Scientist: How does an antibody grip a surface where oily side chains lie among charges of both signs? The target is a WGR domain-containing protein from Allochromatium humboldtianum.

Its sequence is: MFRWIHPTKRRYYIASPIQDLFGDWALVVCWGGLDSHLGGTRTVWAASVSEIERQIAAISRRRQRHGYVEAPARPLS

The starting antibody Fv is: VH: QVQLVQSGAELKKPGSSVKVSCKASGYTFTDYVMNWVKQAPGQGLEWIGRIFAKSGITHYNQDFKDKATLTVDKSTNTAYMELSSLRSEDTAVYYCARDTGSVRFDWGQGTLVTVSS VL: DIQMTQSPSTLSASVGDRVTITCKASENINNDLSWYQQKPGKAPKLLIYGASSLQTGVPSRFSGSGSGTDFTLTISSLQPDDFATYYCGQYFIYPLTFGQGTKVEVK

Predicted starting complex, target first:
Amino acid sequence: MFRWIHPTKRRYYIASPIQDLFGDWALVVCWGGLDSHLGGTRTVWAASVSEIERQIAAISRRRQRHGYVEAPARPLS
Amino acid sequence: QVQLVQSGAELKKPGSSVKVSCKASGYTFTDYVMNWVKQAPGQGLEWIGRIFAKSGITHYNQDFKDKATLTVDKSTNTAYMELSSLRSEDTAVYYCARDTGSVRFDWGQGTLVTVSS
Amino acid sequence: DIQMTQSPSTLSASVGDRVTITCKASENINNDLSWYQQKPGKAPKLLIYGASSLQTGVPSRFSGSGSGTDFTLTISSLQPDDFATYYCGQYFIYPLTFGQGTKVEVK
């Protein structure tokens, strides 16, 4: 699980790679406010783990351009 | 039983490099993140960076981005930290630390790197 | 980066004393704070995580409290084994950052 936080706006963005029973890859993306129940989720399918890694890198660059910083993974609450 | 066994103390000259090893046992190496931490003599703790053992994806403290290089060898369950262009300020004990989730660290015993002319 | 300000830097105490160490974060870190104990020549040892959760095997005389920016480590009755240096560390965002340490020494 990969996690980004906007520390002043107190928002989060999470990307979690998953692999189904057939070996197919997907990226589950979640976002919202740290102090809110509001947010969204999206599933993005991928052909390989390499594609998942490329998607994570792209998400990281975009989130950082928007003032997010990388954060250690932790359980959702 | 989790163990992180680091390589022995190093005495280095300025301008050289050093590669510290951290051999892991007692857990599935590729399931966890490995961190590296610096402690200069009589000083506090500085986080250097972390590496995902499965993918090799790294994140560095900006203060160490041009100093440290983190790698793993999955075949030997070993993490490495290389320090380049050594200076006297790099004299410290360096720790590897496994993140067991929620940044709960299991620490190696530390490796003293001494840089002297 | 999140600055962690720990106080006091040095604390002189006797066995049986109640010891309190404080840690202040420069930004709201929720409860993503750990406390570590370190003895000379040894690696740090995790005591408290999540600001208040006691790590397995750590004596119950250790407790942690606080959230947001202000955090406290308390030793209810200091034992001989507790003379050491203590660090707080935040794990809300990278880079991970630590307080400068509090040395608890014999009075």

Colleague: Nothing here has been made or tested; structures and binding effects alike are predictions. Numbering runs sequentially along each chain. Initially, heavy-chain Arg50 and light-chain Asp32 form salt bridges with target Glu70 and Arg74, respectively. CDR-H2 covers target Phe2, while CDR-L3 lies against target Ile5, Leu34 and the stretch from Val69 to Pro72.

Scientist: Which binds more strongly, the starting design or light-chain D32G+Y94S?

Colleague: The starting design, by prediction, so it remains the working design. Light-chain Gly32 cannot pair with target Arg74, and Ser94 lacks the ring that rests on target Glu70, Ala71 and Pro72. Either loss could matter, and the mutant cannot be placed reliably.

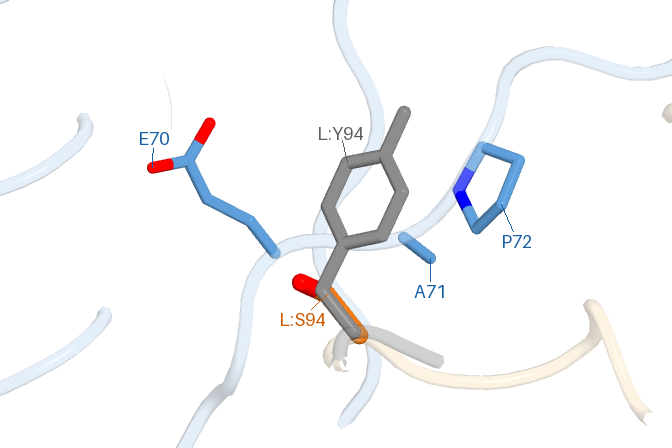
Light-chain Y94S beside target Glu70, Ala71 and Pro72, with the old side chain gray, the new one orange and target residues blue. The close-ups each come from a single predicted structure, whose polar contacts are dashed; a bond that most other predictions lack is treated as absent in the text.

Scientist: How does light-chain D32N look for binding?

Colleague: Unremarkable, with predicted binding about unchanged. This CDR-L1 position trades its salt bridge to target Arg74 for a hydrogen bond, suggesting that a neutral polar partner suffices. Asp stays.

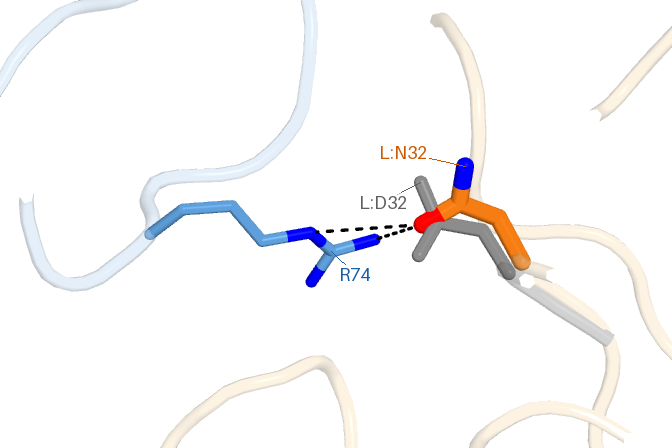
Light-chain D32N beside target Arg74.

Scientist: Is light-chain N28E+F92K an upgrade or a downgrade?

Colleague: A predicted downgrade. Light-chain Asn28 lies against target Arg10, and Phe92 against target Ile5 and Leu34. Lysine probably suits that oily patch poorly, but the mutant's arrangement is uncertain and the substitutions cannot be separated.

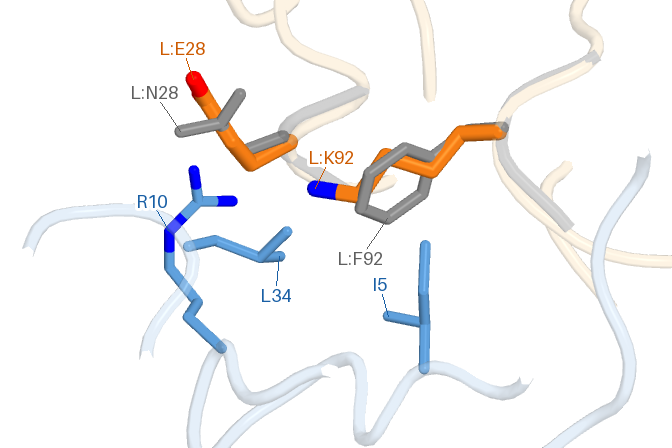
Light-chain N28E+F92K with target Ile5, Arg10 and Leu34.

Scientist: Does heavy-chain G101Y + light-chain N30Y do anything to binding?

Colleague: Yes, it is predicted to strengthen it, and this becomes the working design. In CDR-H3, heavy-chain Tyr101 reaches target Pro75, where glycine has no lasting contact. Light-chain Tyr30 keeps the hydrogen bond to target Arg10 and adds another to target Asp35. Longer reach at either position may help.

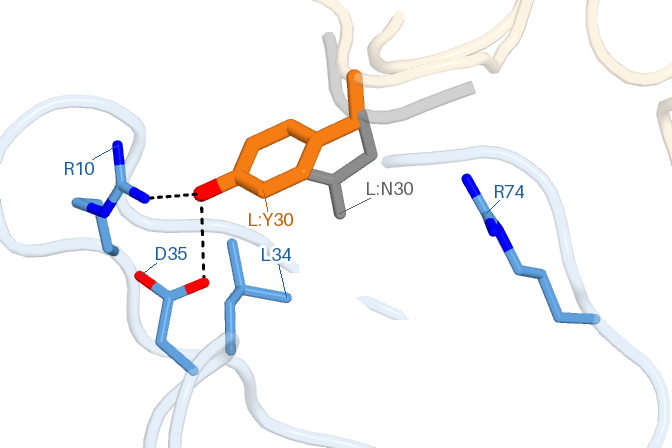
Light-chain N30Y with target Arg10, Leu34, Asp35 and Arg74.

Scientist: How does heavy-chain S55K+D99K+S102W rank against the working design?

Colleague: The working design is expected to bind more strongly. Heavy-chain Ser55 and Ser102 only graze target Glu53 and Ala73, respectively, and heavy-chain Asp99 has no steady partner. Added charge or bulk might disturb the loops, but there is no dependable structure to show it.

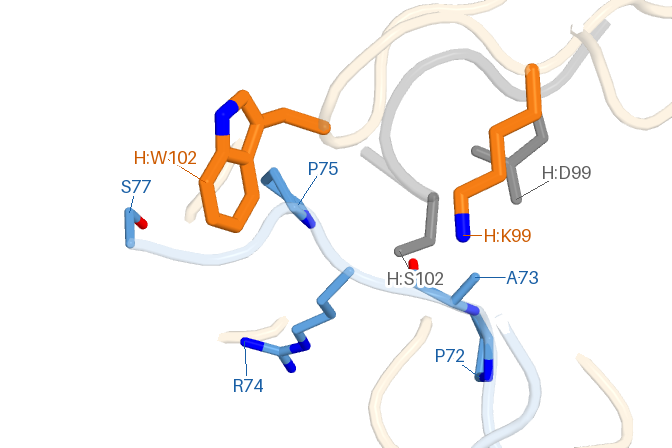
Heavy-chain D99K+S102W near target Pro72, Ala73, Arg74 and Pro75.

Scientist: What is the outlook for heavy-chain S55T + light-chain Y94M?

Colleague: Very poor; predicted binding deteriorates sharply. Threonine alters a marginal contact with target Glu53, while methionine replaces the ring lying along target Glu70 to Pro72. I suspect the lost ring, though neither substitution is isolated and the new contacts are unresolved.

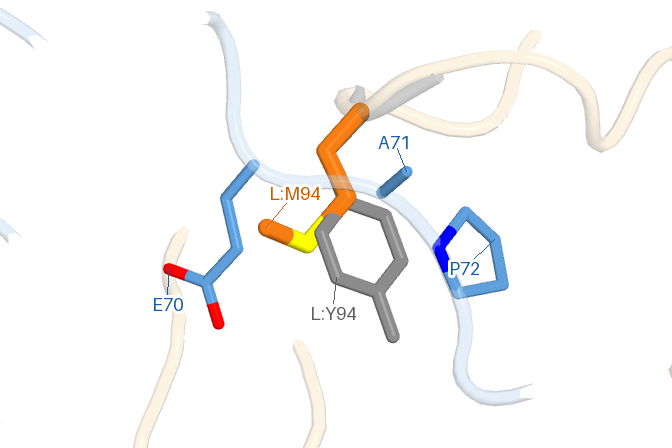
Light-chain Y94M beside target Glu70, Ala71 and Pro72.

Scientist: Is heavy-chain D31S a step up or down?

Colleague: Neither; it is computed as a sideways move and is not kept. Neither side chain at this CDR-H1 position engages the target steadily, which probably explains the indifference.

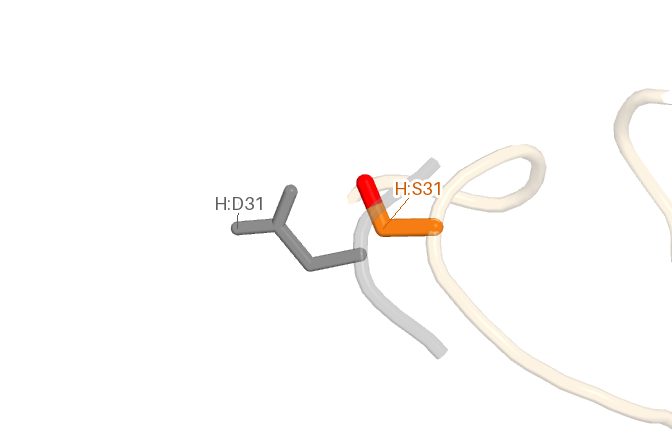
Heavy-chain D31S, with no target residue close enough to draw.

Scientist: Does light-chain F92V affect binding at all?

Colleague: Yes, it greatly weakens predicted binding. The CDR-L3 phenylalanine spans target Ile5 and Leu34. Valine is also nonpolar but much shorter, so reach or ring shape seems necessary, although the mutant has no trustworthy placement.

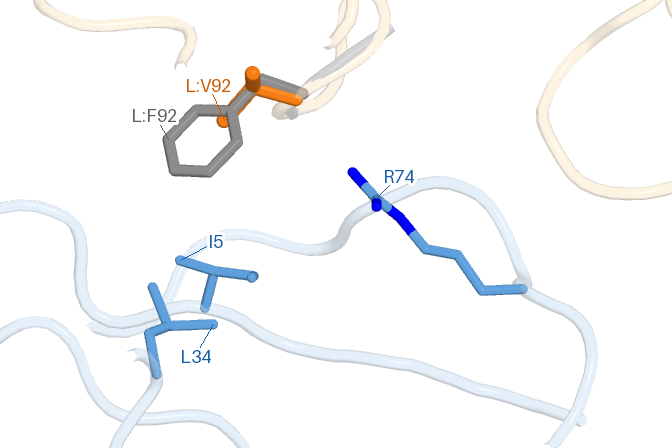
Light-chain F92V with target Ile5, Leu34 and Arg74.

Scientist: Set heavy-chain S55L against the working design: which is stronger?

Colleague: The mutant appears stronger in the predictions and is carried forward. Serine merely brushes target Glu53, whereas leucine settles against target Pro17. This CDR-H2 position seems to reward covering nonpolar surface that a small hydroxyl leaves exposed.

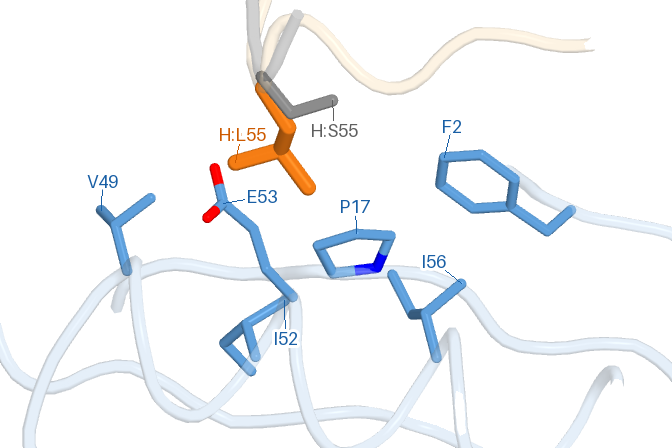
Heavy-chain S55L among target Phe2, Pro17, Ile52 and Glu53.

Scientist: How does heavy-chain V103R look?

Colleague: Promising: modelled binding improves, and the substitution is kept. The contacts don't explain why. Valine scarcely meets target Arg74, arginine puts a like charge near it, and heavy-chain Tyr101 loses its contact with target Pro75.

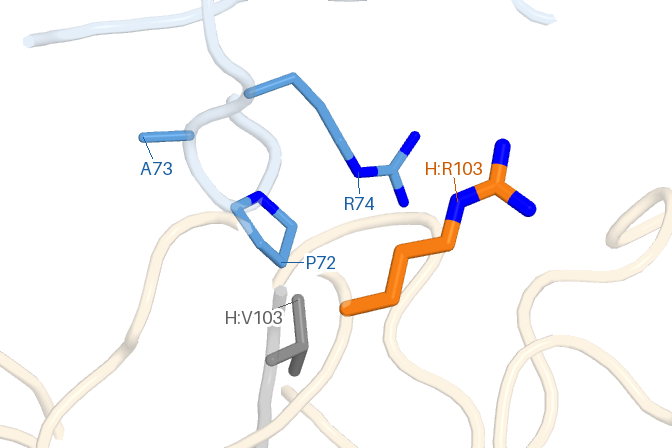
Heavy-chain V103R near target Pro72, Ala73 and Arg74.

Scientist: Upgrade or downgrade for light-chain Y30W+Y91L+Y94F?

Colleague: A downgrade, as modelled. Light-chain Trp30 still leans on target Arg10 but loses the hydrogen bond. Light-chain Leu91 replaces glancing contacts with a backbone hydrogen bond to target Arg74, and Phe94 preserves tyrosine's contacts. The lost bond may contribute, but no substitution can be singled out.

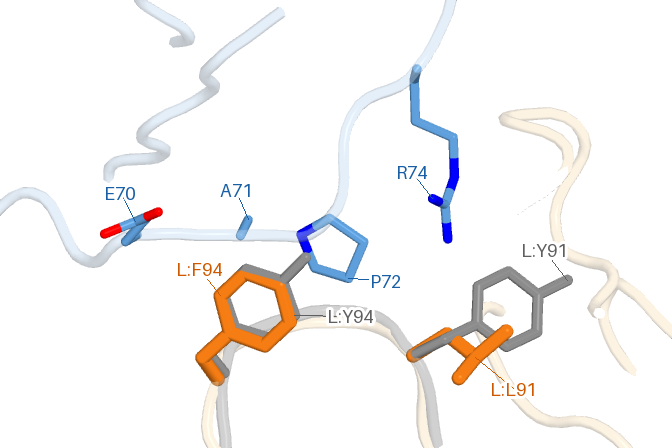
Light-chain Y91L+Y94F with target Glu70, Ala71, Pro72 and Arg74.

Scientist: Does heavy-chain Y101L + light-chain Y30K+I93A change anything?

Colleague: Yes, computed binding is far weaker. The residues replaced all touch the target: heavy-chain Tyr101 at Ala73, light-chain Tyr30 at Arg10 and light-chain Ile93 at Val69. Smaller side chains and a lysine facing arginine could each hurt, though the mutant's geometry is unsettled.

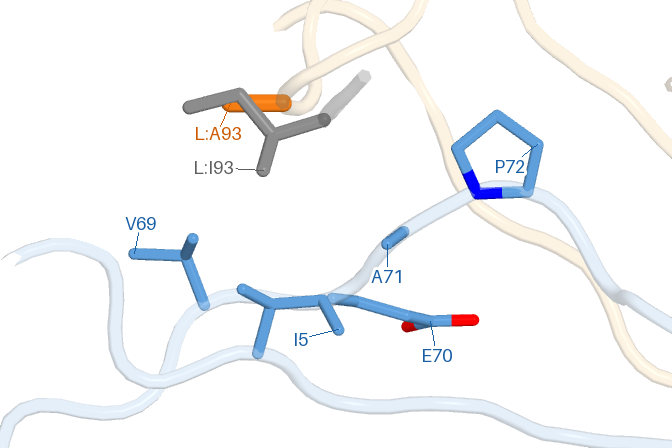
Light-chain I93A near target Ile5, Val69 and Glu70.

Scientist: Which binds more strongly, heavy-chain V33D+I57R + light-chain F92W or the working design?

Colleague: The mutant, by prediction, so it takes over. Light-chain Trp92 covers target Ile5, Pro7 and Leu34, where phenylalanine by now covers only Ile5. Heavy-chain Arg57 retains target Phe2 and exchanges Glu53 for Ile56, while heavy-chain Asp33 just reaches target Met1 and Ala73. Nearby, heavy-chain Lys54 gains a hydrogen bond to the target's Pro17 backbone, and heavy-chain Leu55 adds target Phe2 and Ile52. Broader packing plausibly helps, but the credit belongs to the set.

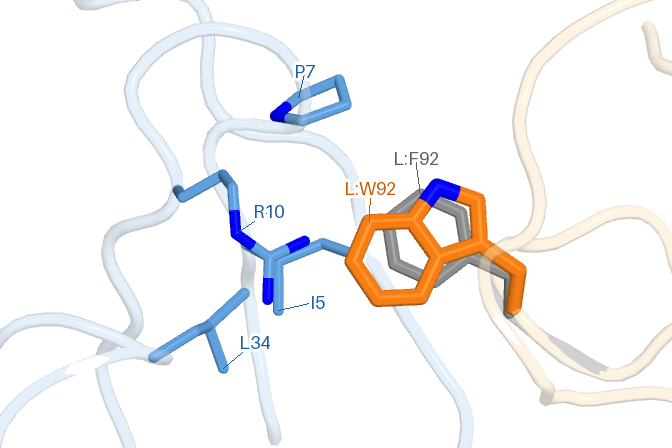
Light-chain F92W with target Ile5, Pro7, Arg10 and Leu34.

Scientist: How does heavy-chain F52L+D99E+Y101F look for binding?

Colleague: Very poor, with a large predicted decline. Heavy-chain Phe52 rests on target Phe2 and Pro17, heavy-chain Tyr101 hydrogen-bonds to the target's Met1 backbone, and heavy-chain Asp99 skims target Pro72 and Ala73. Losing a ring and a hydroxyl could be costly, but no reliable complex emerges to confirm that.

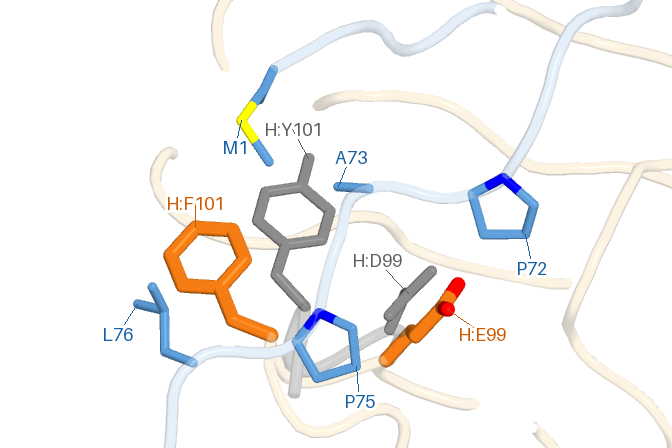
Heavy-chain D99E+Y101F near target Met1, Pro72, Ala73 and Pro75.

Scientist: Is heavy-chain L55Y + light-chain Y94F+L96Y an upgrade or a downgrade?

Colleague: A large predicted downgrade. The light-chain replacements keep their contacts, including target Pro72. Heavy-chain Tyr55 retains target Phe2 and Pro17 but trades Ile52 for Val49 and Glu53. Heavy-chain Phe52 loses its packing on target Pro17, and Lys54 its hydrogen bond there. New polar contacts elsewhere apparently don't compensate. Tyrosine may unsettle CDR-H2, though the light-chain substitutions could also matter.

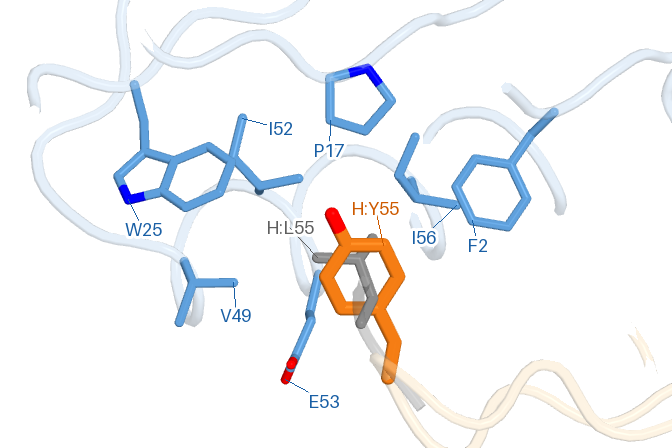
Heavy-chain L55Y among target Phe2, Pro17, Val49, Ile52 and Glu53.

Scientist: Does heavy-chain L55N do anything to binding?

Colleague: Yes, it is expected to weaken it greatly. Asparagine gives up target Phe2, Pro17 and Ile52 for a faint touch on Glu53, and heavy-chain Phe52 and Lys54 lose the same interactions again. Asparagine is roughly leucine's size, so polarity is the likely problem.

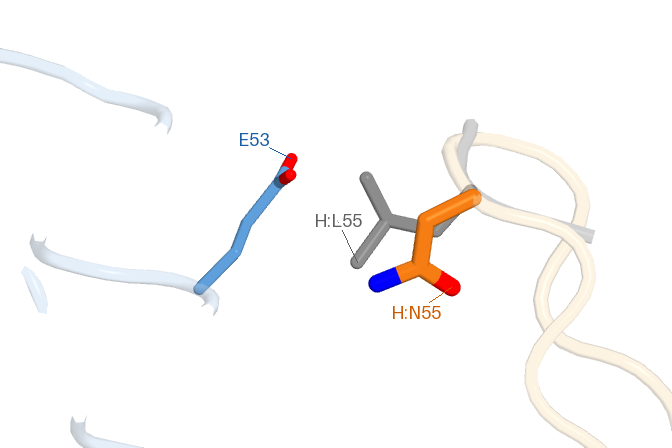
Heavy-chain L55N beside target Glu53.

Scientist: Where does heavy-chain R50K + light-chain D32E rank against the working design?

Colleague: Higher in predicted binding, and both substitutions are adopted. The salt bridges to target Glu70 and Arg74 survive, though heavy-chain Lys50 lacks arginine's contact with target Phe2. Heavy-chain Leu55 gains target Trp25, and heavy-chain Tyr101 regains target Pro75 while losing its bond to Met1. Light-chain Tyr30 moves its hydrogen bond from target Arg10 to the Pro7 backbone. Changing side-chain length while keeping charge may let the interface settle differently.

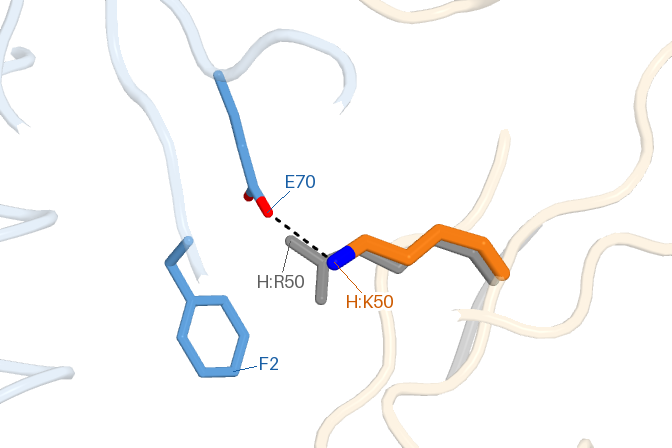
Heavy-chain R50K with target Phe2 and Glu70.

Scientist: How does heavy-chain F52L look on its own?

Colleague: Poor; computed binding deteriorates, so phenylalanine stays. Leucine still meets target Phe2 but misses Pro17, and light-chain Tyr30 loses its bond to target Pro7. The ring's breadth probably lets it bridge the patch.

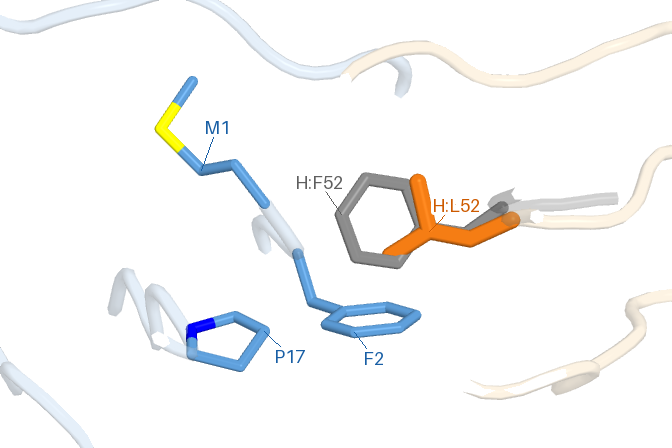
Heavy-chain F52L with target Met1, Phe2 and Pro17.

Scientist: Which design comes out best overall?

Colleague: The one carrying heavy-chain V33D+R50K+S55L+I57R+G101Y+V103R and light-chain N30Y+D32E+F92W. It is predicted to bind far better than the start, with a confidently modelled interface.

Its sequence is: VH: QVQLVQSGAELKKPGSSVKVSCKASGYTFTDYDMNWVKQAPGQGLEWIGKIFAKLGRTHYNQDFKDKATLTVDKSTNTAYMELSSLRSEDTAVYYCARDTYSRRFDWGQGTLVTVSS VL: DIQMTQSPSTLSASVGDRVTITCKASENIYNELSWYQQKPGKAPKLLIYGASSLQTGVPSRFSGSGSGTDFTLTISSLQPDDFATYYCGQYWIYPLTFGQGTKVEVK

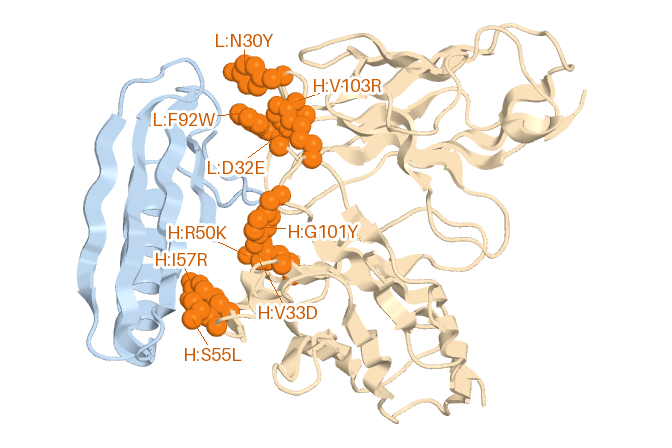
The whole final complex, with the target pale blue, the binder pale orange and side chains that differ from the start as orange spheres.

Scientist: So what does this target want from a binder?

Colleague: The predictions favor well-fitted nonpolar side chains: a ring at heavy-chain 52 and leucine at heavy-chain 55 around target Phe2 and Pro17, and a large aromatic at light-chain 92 over target Ile5, Pro7 and Leu34. Light-chain Ile93 and Tyr94 follow target Val69 to Pro72, with a backbone hydrogen bond to Glu70, and tyrosines at light-chain 30 and heavy-chain 101 extend the interface, though support for these comes only from combined substitutions.

The favored design pairs a positive heavy-chain 50 with target Glu70, which also hydrogen-bonds to heavy-chain His59. It offers target Arg74 an acid at light-chain 32, where an amide also seems tolerated. Heavy-chain Arg103 is favored without a clear reason. The predictions argue against shrinking light-chain 92 or heavy-chain 52, or making heavy-chain 55 polar. They also suggest caution in replacing light-chain Tyr94, since every combination that does so fares worse.